# A nanobody against histidine kinase, substitution by substitution

The nanobody covered a patch of the histidine kinase from Anaerovibrio lipolyticus where a helix at the end of the target sequence met neighbouring strands and loops. Every structure and binding outcome described here was computed rather than measured.

Target sequence: MGLFENFKEFLDNNNYNYEVGPSDEDYNRIILTDEIRNVGRIAIYCRLDVEEKYILVDIYNIAKITSPLKRDELLRLINTLNGSTIFGKYIVTEDGDVILRYSMIDPDRLNYDHFMALLGALLTGLKEDHISKFMKLQWA

Starting nanobody: QVQLQESGGGLVQAGGSLRLSCAASGNLSIVSGYGWYRQAPGKEREFVAGILDVRTVYADSVKGRFTISRDNAKNTVYLQMNSLKPEDTAVYYCAALDAKEDKKYWGQGTQVTVSS

The predicted pose of the binder on its target:
Amino acid sequence: MGLFENFKEFLDNNNYNYEVGPSDEDYNRIILTDEIRNVGRIAIYCRLDVEEKYILVDIYNIAKITSPLKRDELLRLINTLNGSTIFGKYIVTEDGDVILRYSMIDPDRLNYDHFMALLGALLTGLKEDHISKFMKLQWA
Amino acid sequence: QVQLQESGGGLVQAGGSLRLSCAASGNLSIVSGYGWYRQAPGKEREFVAGILDVRTVYADSVKGRFTISRDNAKNTVYLQMNSLKPEDTAVYYCAALDAKEDKKYWGQGTQVTVSS
Repeated sequence: MGLFENFKEFLDNNNYNYEVGPSDEDYNRIILTDEIRNVGRIAIYCRLDVEEKYILVDIYNIAKITSPLKRDELLRLINTLNGSTIFGKYIVTEDGDVILRYSMIDPDRLNYDHFMALLGALLTGLKEDHISKFMKLQWA
Repeated sequence: QVQLQESGGGLVQAGGSLRLSCAASGNLSIVSGYGWYRQAPGKEREFVAGILDVRTVYADSVKGRFTISRDNAKNTVYLQMNSLKPEDTAVYYCAALDAKEDKKYWGQGTQVTVSS
């Protein structure tokens, strides 16, 4: 049973709600959603390497900041947050979406409980501190 | 064109509470969210609280004491201010944010005075 099936089995056995996204030649996809009080929906996109070498996780719906006047300050904030975190790094897309990304290698040795605990810790930091900082920039 | 009218300011003793209101009118289709700012005498205007859709954010100095909320049916935003301190004394301004154009529309302000 491969990475994709093992990850789904883990999620099923632990009663996580998820959706299966579109697969392509490079990735199978699983999507989780978290509803956070006073934040709304956070989307968690898991890309599972078809060759089973790694898992990429992108967390969306963190912030969208499109003003060119705020671009330099946004990049400085992102660099500051990335410098203070052990796991997960923020990036911003061309469209101004702020994404929190992390990856795991060697998923055959992956403890799925540990993987979900790391995700939980990232979501806690996001909810308790980082979203507020991105929102304050929106109000600058 | 967005017009904002604040109300609810006044004199209150330290430890007391006040609730500010801001009625919005005009072309509200361009408004992404609402916020409160304040300006004490001789100081720069500072951000207090903002609401954008369901997301709220607060300045550190008011977090846990102030609450922003909105009533979409009345086009009104509120600032509930609890555990007031003399350093909260300022003119409080309502702002409407057009996030697409990175532009704010301002109300006239309402005075809040907290006596010791």

Numbering is sequential along each chain, not by an antibody scheme. Each mutant was made from and compared with the baseline, the best design so far, and only improvements were carried forward.

## 1. Y34Q, G35Y and T56L

With Y34Q, G35Y and T56L, the modelled interaction became much weaker. In the binder's CDR1, Tyr34 and Gly35 had only grazed target Trp139, while Thr56 in CDR2 had brushed target Asn38 and Met135. The mutant had no reliable pose, perhaps because tyrosine needed room that glycine had not.

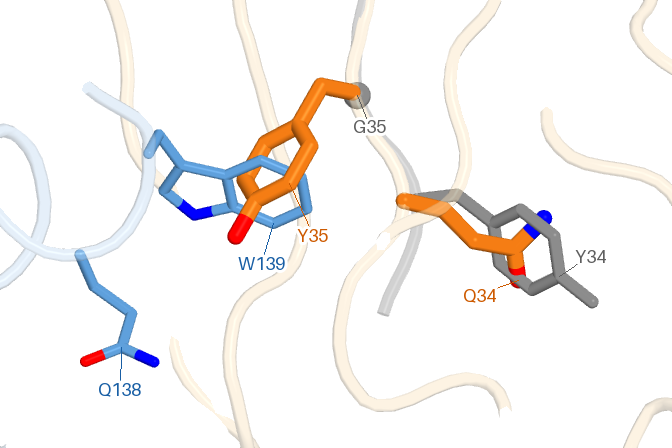
G35Y and Y34Q overlaid on the baseline pose near target Gln138 and Trp139, with old side chains gray, new ones orange and target residues blue. Each close-up shows one of several predicted models, with close polar atoms joined by dashes; some don't hold up in repeat predictions, and the text doesn't count them.

## 2. L97F and K104D

The CDR3 pair L97F and K104D was predicted to be strongly deleterious. Both original residues had rested against target Trp139, and the lysine had hydrogen-bonded to the backbone of target Ala140. No dependable pose emerged. Added bulk or the loss of a hydrogen-bond donor could have been responsible.

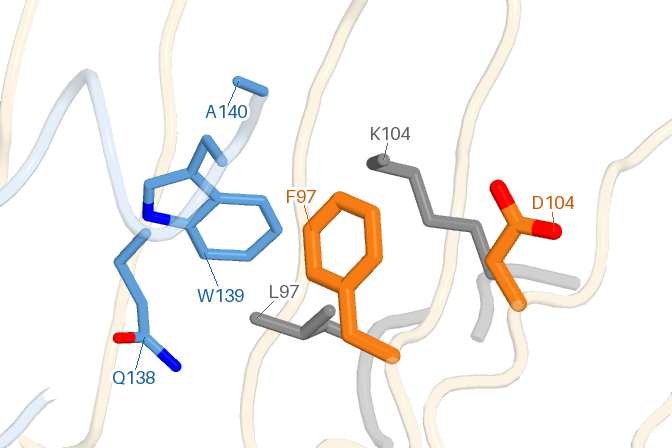
L97F and K104D overlaid on the baseline pose near target Trp139 and Ala140.

## 3. R55K, T56N and Y58S

The mutant carrying R55K, T56N and Y58S greatly underperformed in silico. Binder Arg55 had hydrogen-bonded to the target backbone at Val39, Asn61 and Ile62, whereas binder Thr56 and Tyr58 had made only glancing contact. Lysine probably could not reproduce arginine's spread of bonds, although there was no trustworthy pose to inspect.

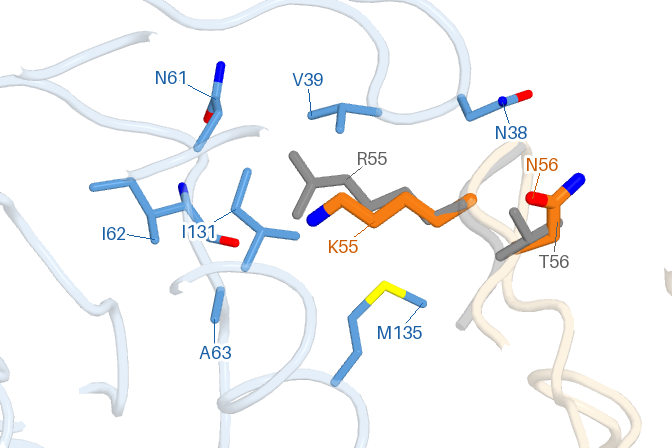
R55K and T56N overlaid on the baseline pose near target Val39, Asn61, Ile62 and Met135.

## 4. L52E and L97Q

L52E with L97Q weakened the modelled interaction. Binder Leu97 had packed against target Trp139, and binder Leu52 had skimmed target Met135, Gln138 and Trp139. The mutant could not be placed confidently. Polar side chains may have suited this largely hydrophobic patch poorly.

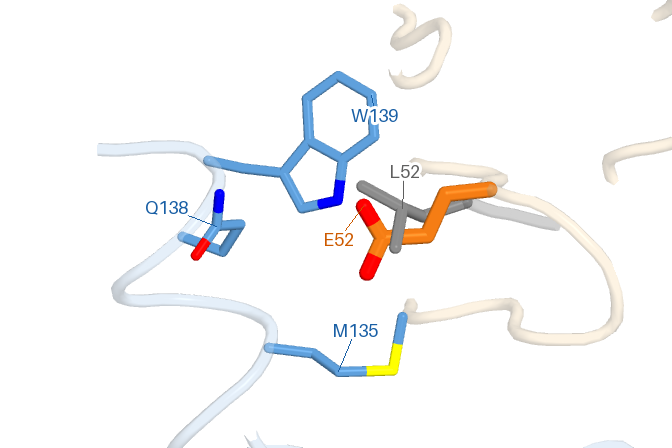
L52E overlaid on the baseline pose near target Met135, Gln138 and Trp139.

## 5. D98N and K104R

D98N and K104R were predicted to be beneficial, and both entered the baseline. Binder residue 98 had no persistent target contact in either form. Binder Arg104 gave up lysine's packing against target Trp139 but hydrogen-bonded to that residue's backbone, while keeping the bond to target Ala140. The extra bond may have outweighed repulsion from nearby target Lys70, but neither substitution was tested alone.

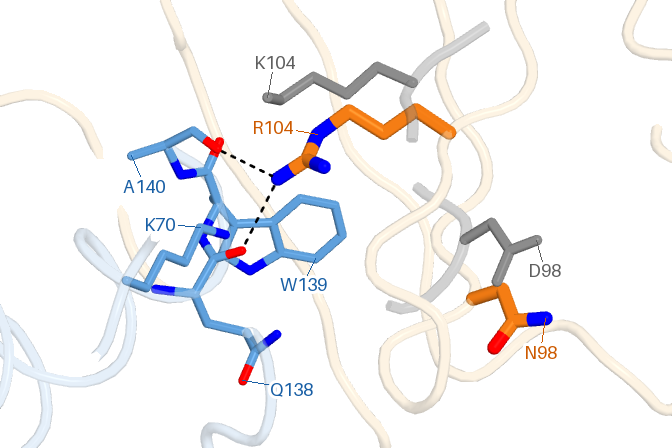
K104R and D98N with target Lys70, Trp139 and Ala140.

## 6. Y34W and G35R

The modelled interface deteriorated sharply with Y34W and G35R. Both original residues had lain at the fringe of target Trp139, and the mutant found no reliable pose. As in mutant 1, a large side chain replacing binder Gly35 may have caused crowding.

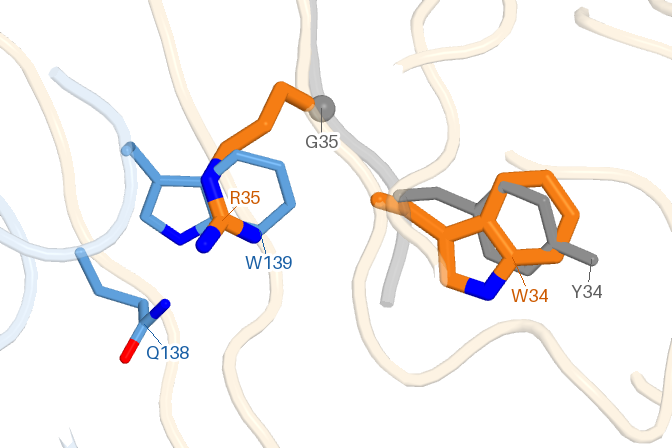
G35R and Y34W overlaid on the baseline pose near target Gln138 and Trp139.

## 7. G33D and I51V

Combining G33D and I51V made the modelled interaction far weaker. Binder Gly33 and Ile51 had scarcely touched target Trp139, so their contacts did not explain why the pose became uncertain.

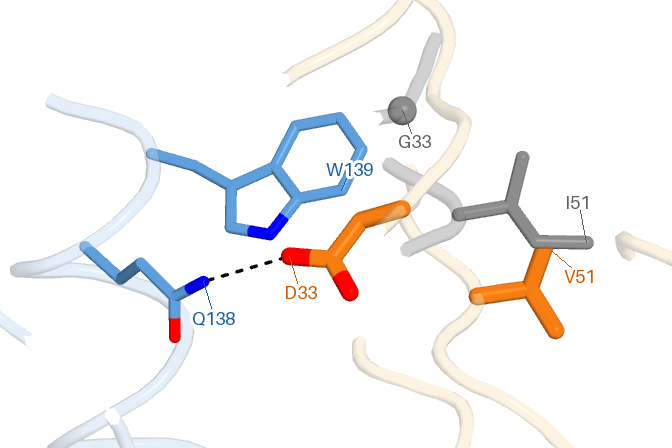
G33D and I51V with target Gln138 and Trp139.

## 8. Y34S and R55K

The Y34S and R55K mutant underperformed in silico. Binder Ser34, like the tyrosine, only brushed target Trp139. Binder Lys55 kept the backbone bond to target Val39 but lost those to Asn61 and Ile62, and binder Asp102 lost its bond to target Ser67. This suggested that arginine's broad guanidinium group bridged the target's backbone carbonyls better than an amine did.

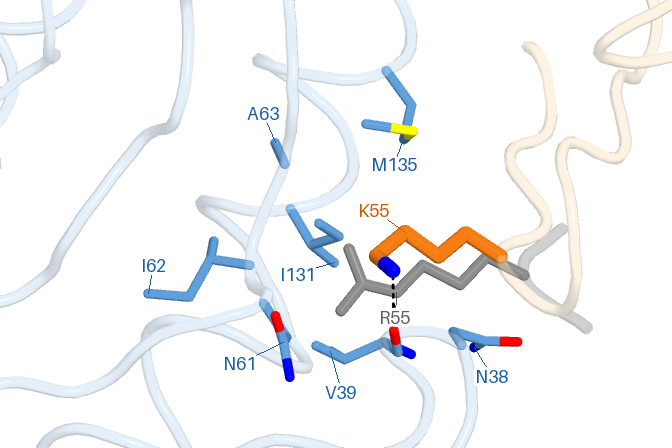
R55K with target Val39, Asn61, Ile62 and Met135.

## 9. G50V and L52I

G50V and L52I improved the modelled interface and were carried forward. Marginal contacts became packing: binder Val50 met target Trp139, and binder Ile52 met target Met135 and Trp139. The pose shifted, and binder Arg55 lost its backbone bonds to target Val39 and Asn61 while gaining one to target Lys127. A closer hydrophobic fit plausibly paid for that rearrangement.

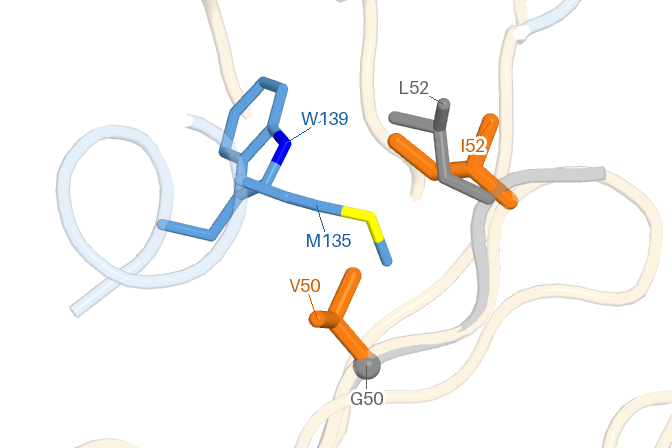
L52I and G50V near target Met135 and Trp139, with the old binder overlaid on the new pose.

## 10. L97F and N98D

L97F and the reversion N98D were predicted to be highly deleterious. Binder Leu97 had leaned on target Trp139, which binder Asn98 hardly reached. As with every replacement of that leucine, no confident placement resulted. Its size and shape may have mattered, although another substitution always accompanied its loss.

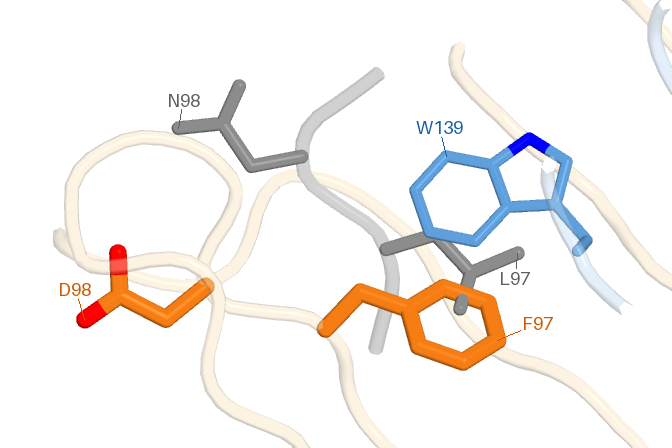
L97F and N98D with target Trp139.

## 11. T56D and R104M

After T56D and R104M, the modelled interaction was much weaker. Binder residue 56 made no lasting target contact before or after. Binder Met104 packed against target Trp139, as arginine had in this baseline, but lost the hydrogen bond to its backbone. That bond may have mattered more than relieving repulsion from target Lys70, though the new aspartate could also have contributed.

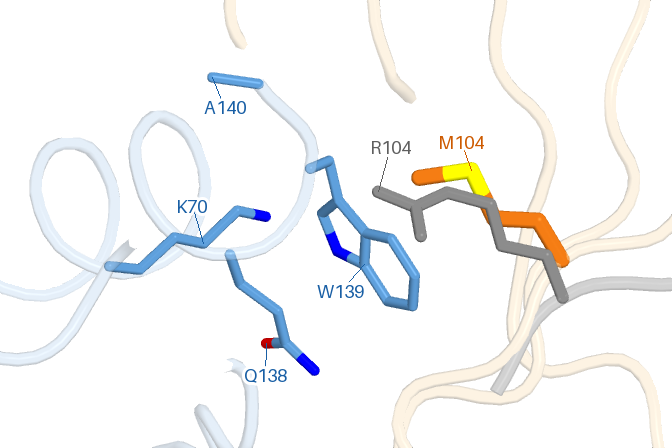
R104M with target Lys70, Trp139 and Ala140.

## 12. I52F and V57H

The modelled interface deteriorated with I52F and V57H. Binder Phe52 kept isoleucine's contacts and reached target Ser132, while binder His57 lost valine's packing on target Ser132 and Met135, retaining only Lys136. The salt bridge from binder Asp60 to target Lys136 also disappeared. The rings may have been too bulky to sit together against the helix.

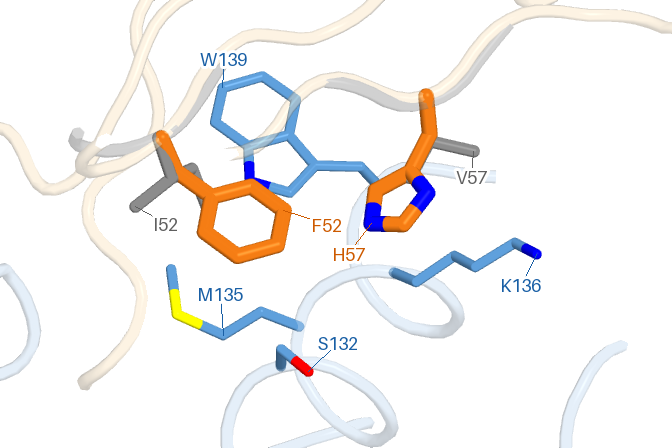
I52F and V57H near target Ser132, Met135, Lys136 and Trp139, with the old binder overlaid on the new pose.

## 13. V50G, V54E and E101Q

Together, V50G, V54E and E101Q underperformed badly in silico. Returning binder residue 50 to glycine removed its packing against target Trp139, and the pose shifted. Binder residues 54 and 101 had little or no target contact in either form. Lost hydrophobic contact was a plausible cause, but the charge changes could not be excluded.

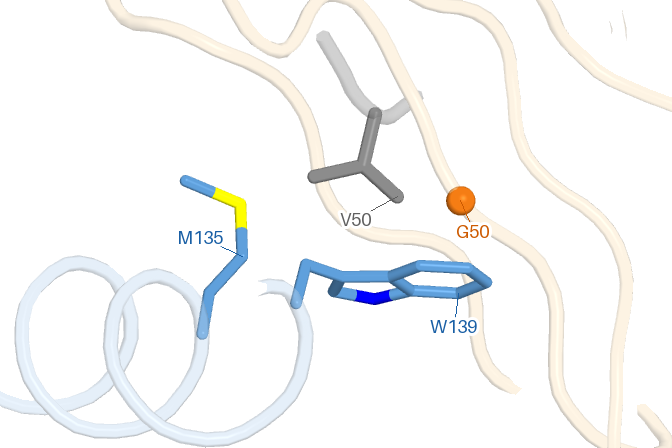
V50G with target Met135 and Trp139.

## 14. V57A, Y58G and K100P

With V57A, Y58G and K100P, the modelled interaction grew stronger, and this mutant became the baseline. Binder Ala57 still packed against target Ser132 and Met135 but released Lys136, which binder Phe47 picked up as it left target Trp139. Binder residues 58 and 100 stayed peripheral, while binder Arg55 regained its backbone bonds to target Val39 and Asn61. Smaller side chains may have let CDR2 settle more favorably, though no single substitution could be credited.

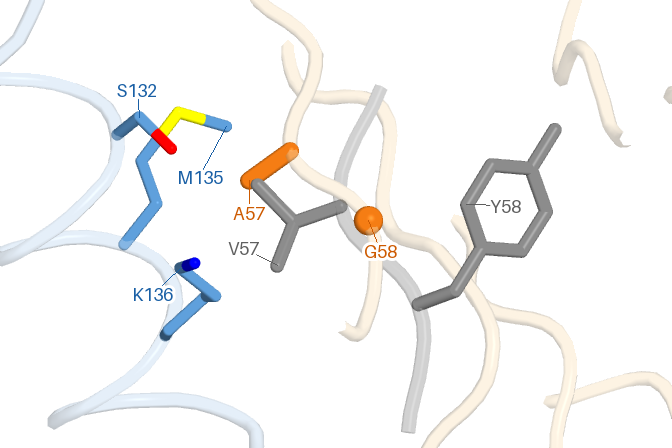
V57A and Y58G with target Ser132, Met135 and Lys136.

## 15. V54Q, R55W and A99R

V54Q, R55W and A99R were predicted to be deleterious. Binder Gln54 lost valine's packing on target Asn38 and Val39. In a shifted pose, binder Trp55 lay against the helix without arginine's backbone bonds. Binder Arg99 kept alanine's contact with target Trp139 and took over the bonds to target Asn61 and Ile62, apparently without making up the losses.

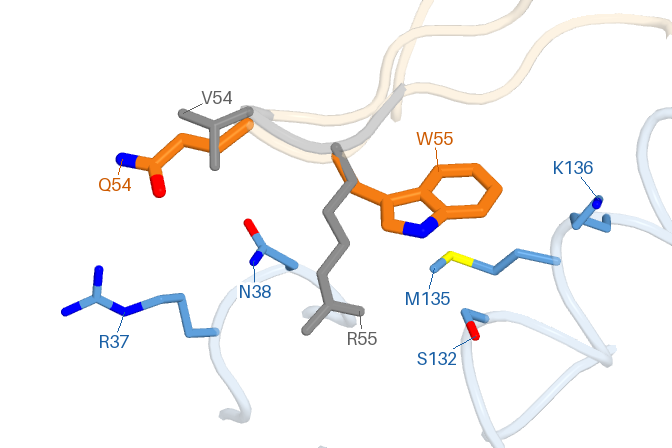
R55W and V54Q near target Asn38, Ser132, Met135 and Lys136, with the old binder overlaid on the new pose.

## What the predictions favored

Mutant 14 was the best design, carrying G50V, L52I, V57A, Y58G, D98N, K100P and K104R. It far outperformed the starting nanobody in silico, although confidence in its predicted interface was only moderate.

Final nanobody: QVQLQESGGGLVQAGGSLRLSCAASGNLSIVSGYGWYRQAPGKEREFVAVIIDVRTAGADSVKGRFTISRDNAKNTVYLQMNSLKPEDTAVYYCAALNAPEDKRYWGQGTQVTVSS

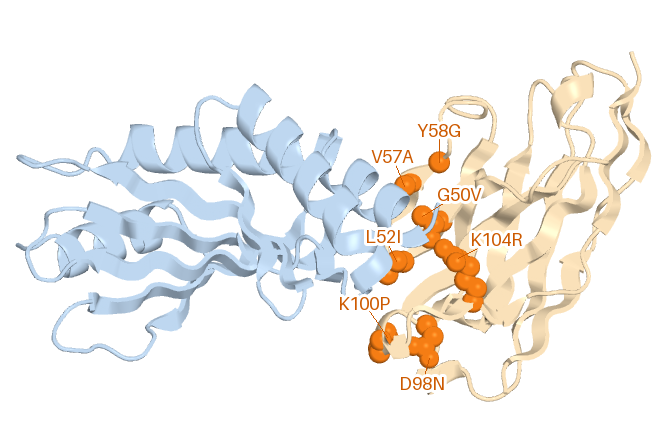
The final complex, with the target pale blue, the binder pale orange and side chains that differ from the start as orange spheres.

The predictions favored compact aliphatic side chains along the target helix. Binder Val50, Ile52, Leu97 and Ala99 surrounded target Trp139, and binder Val50, Ile52 and Ala57 covered target Met135. They also favored arginine at binder positions 55 and 104, where it donated hydrogen bonds to the target backbone, as did binder Tyr37. Acidic binder residues Asp60 and Asp102 paired with target Lys136 and Lys70, respectively.

The models argued against replacing binder Arg55 or Leu97, removing the donor at binder position 104, enlarging binder Gly33 or Gly35, and placing rings at both binder positions 52 and 57. Because every mutant combined substitutions, each of these preferences remained an inference.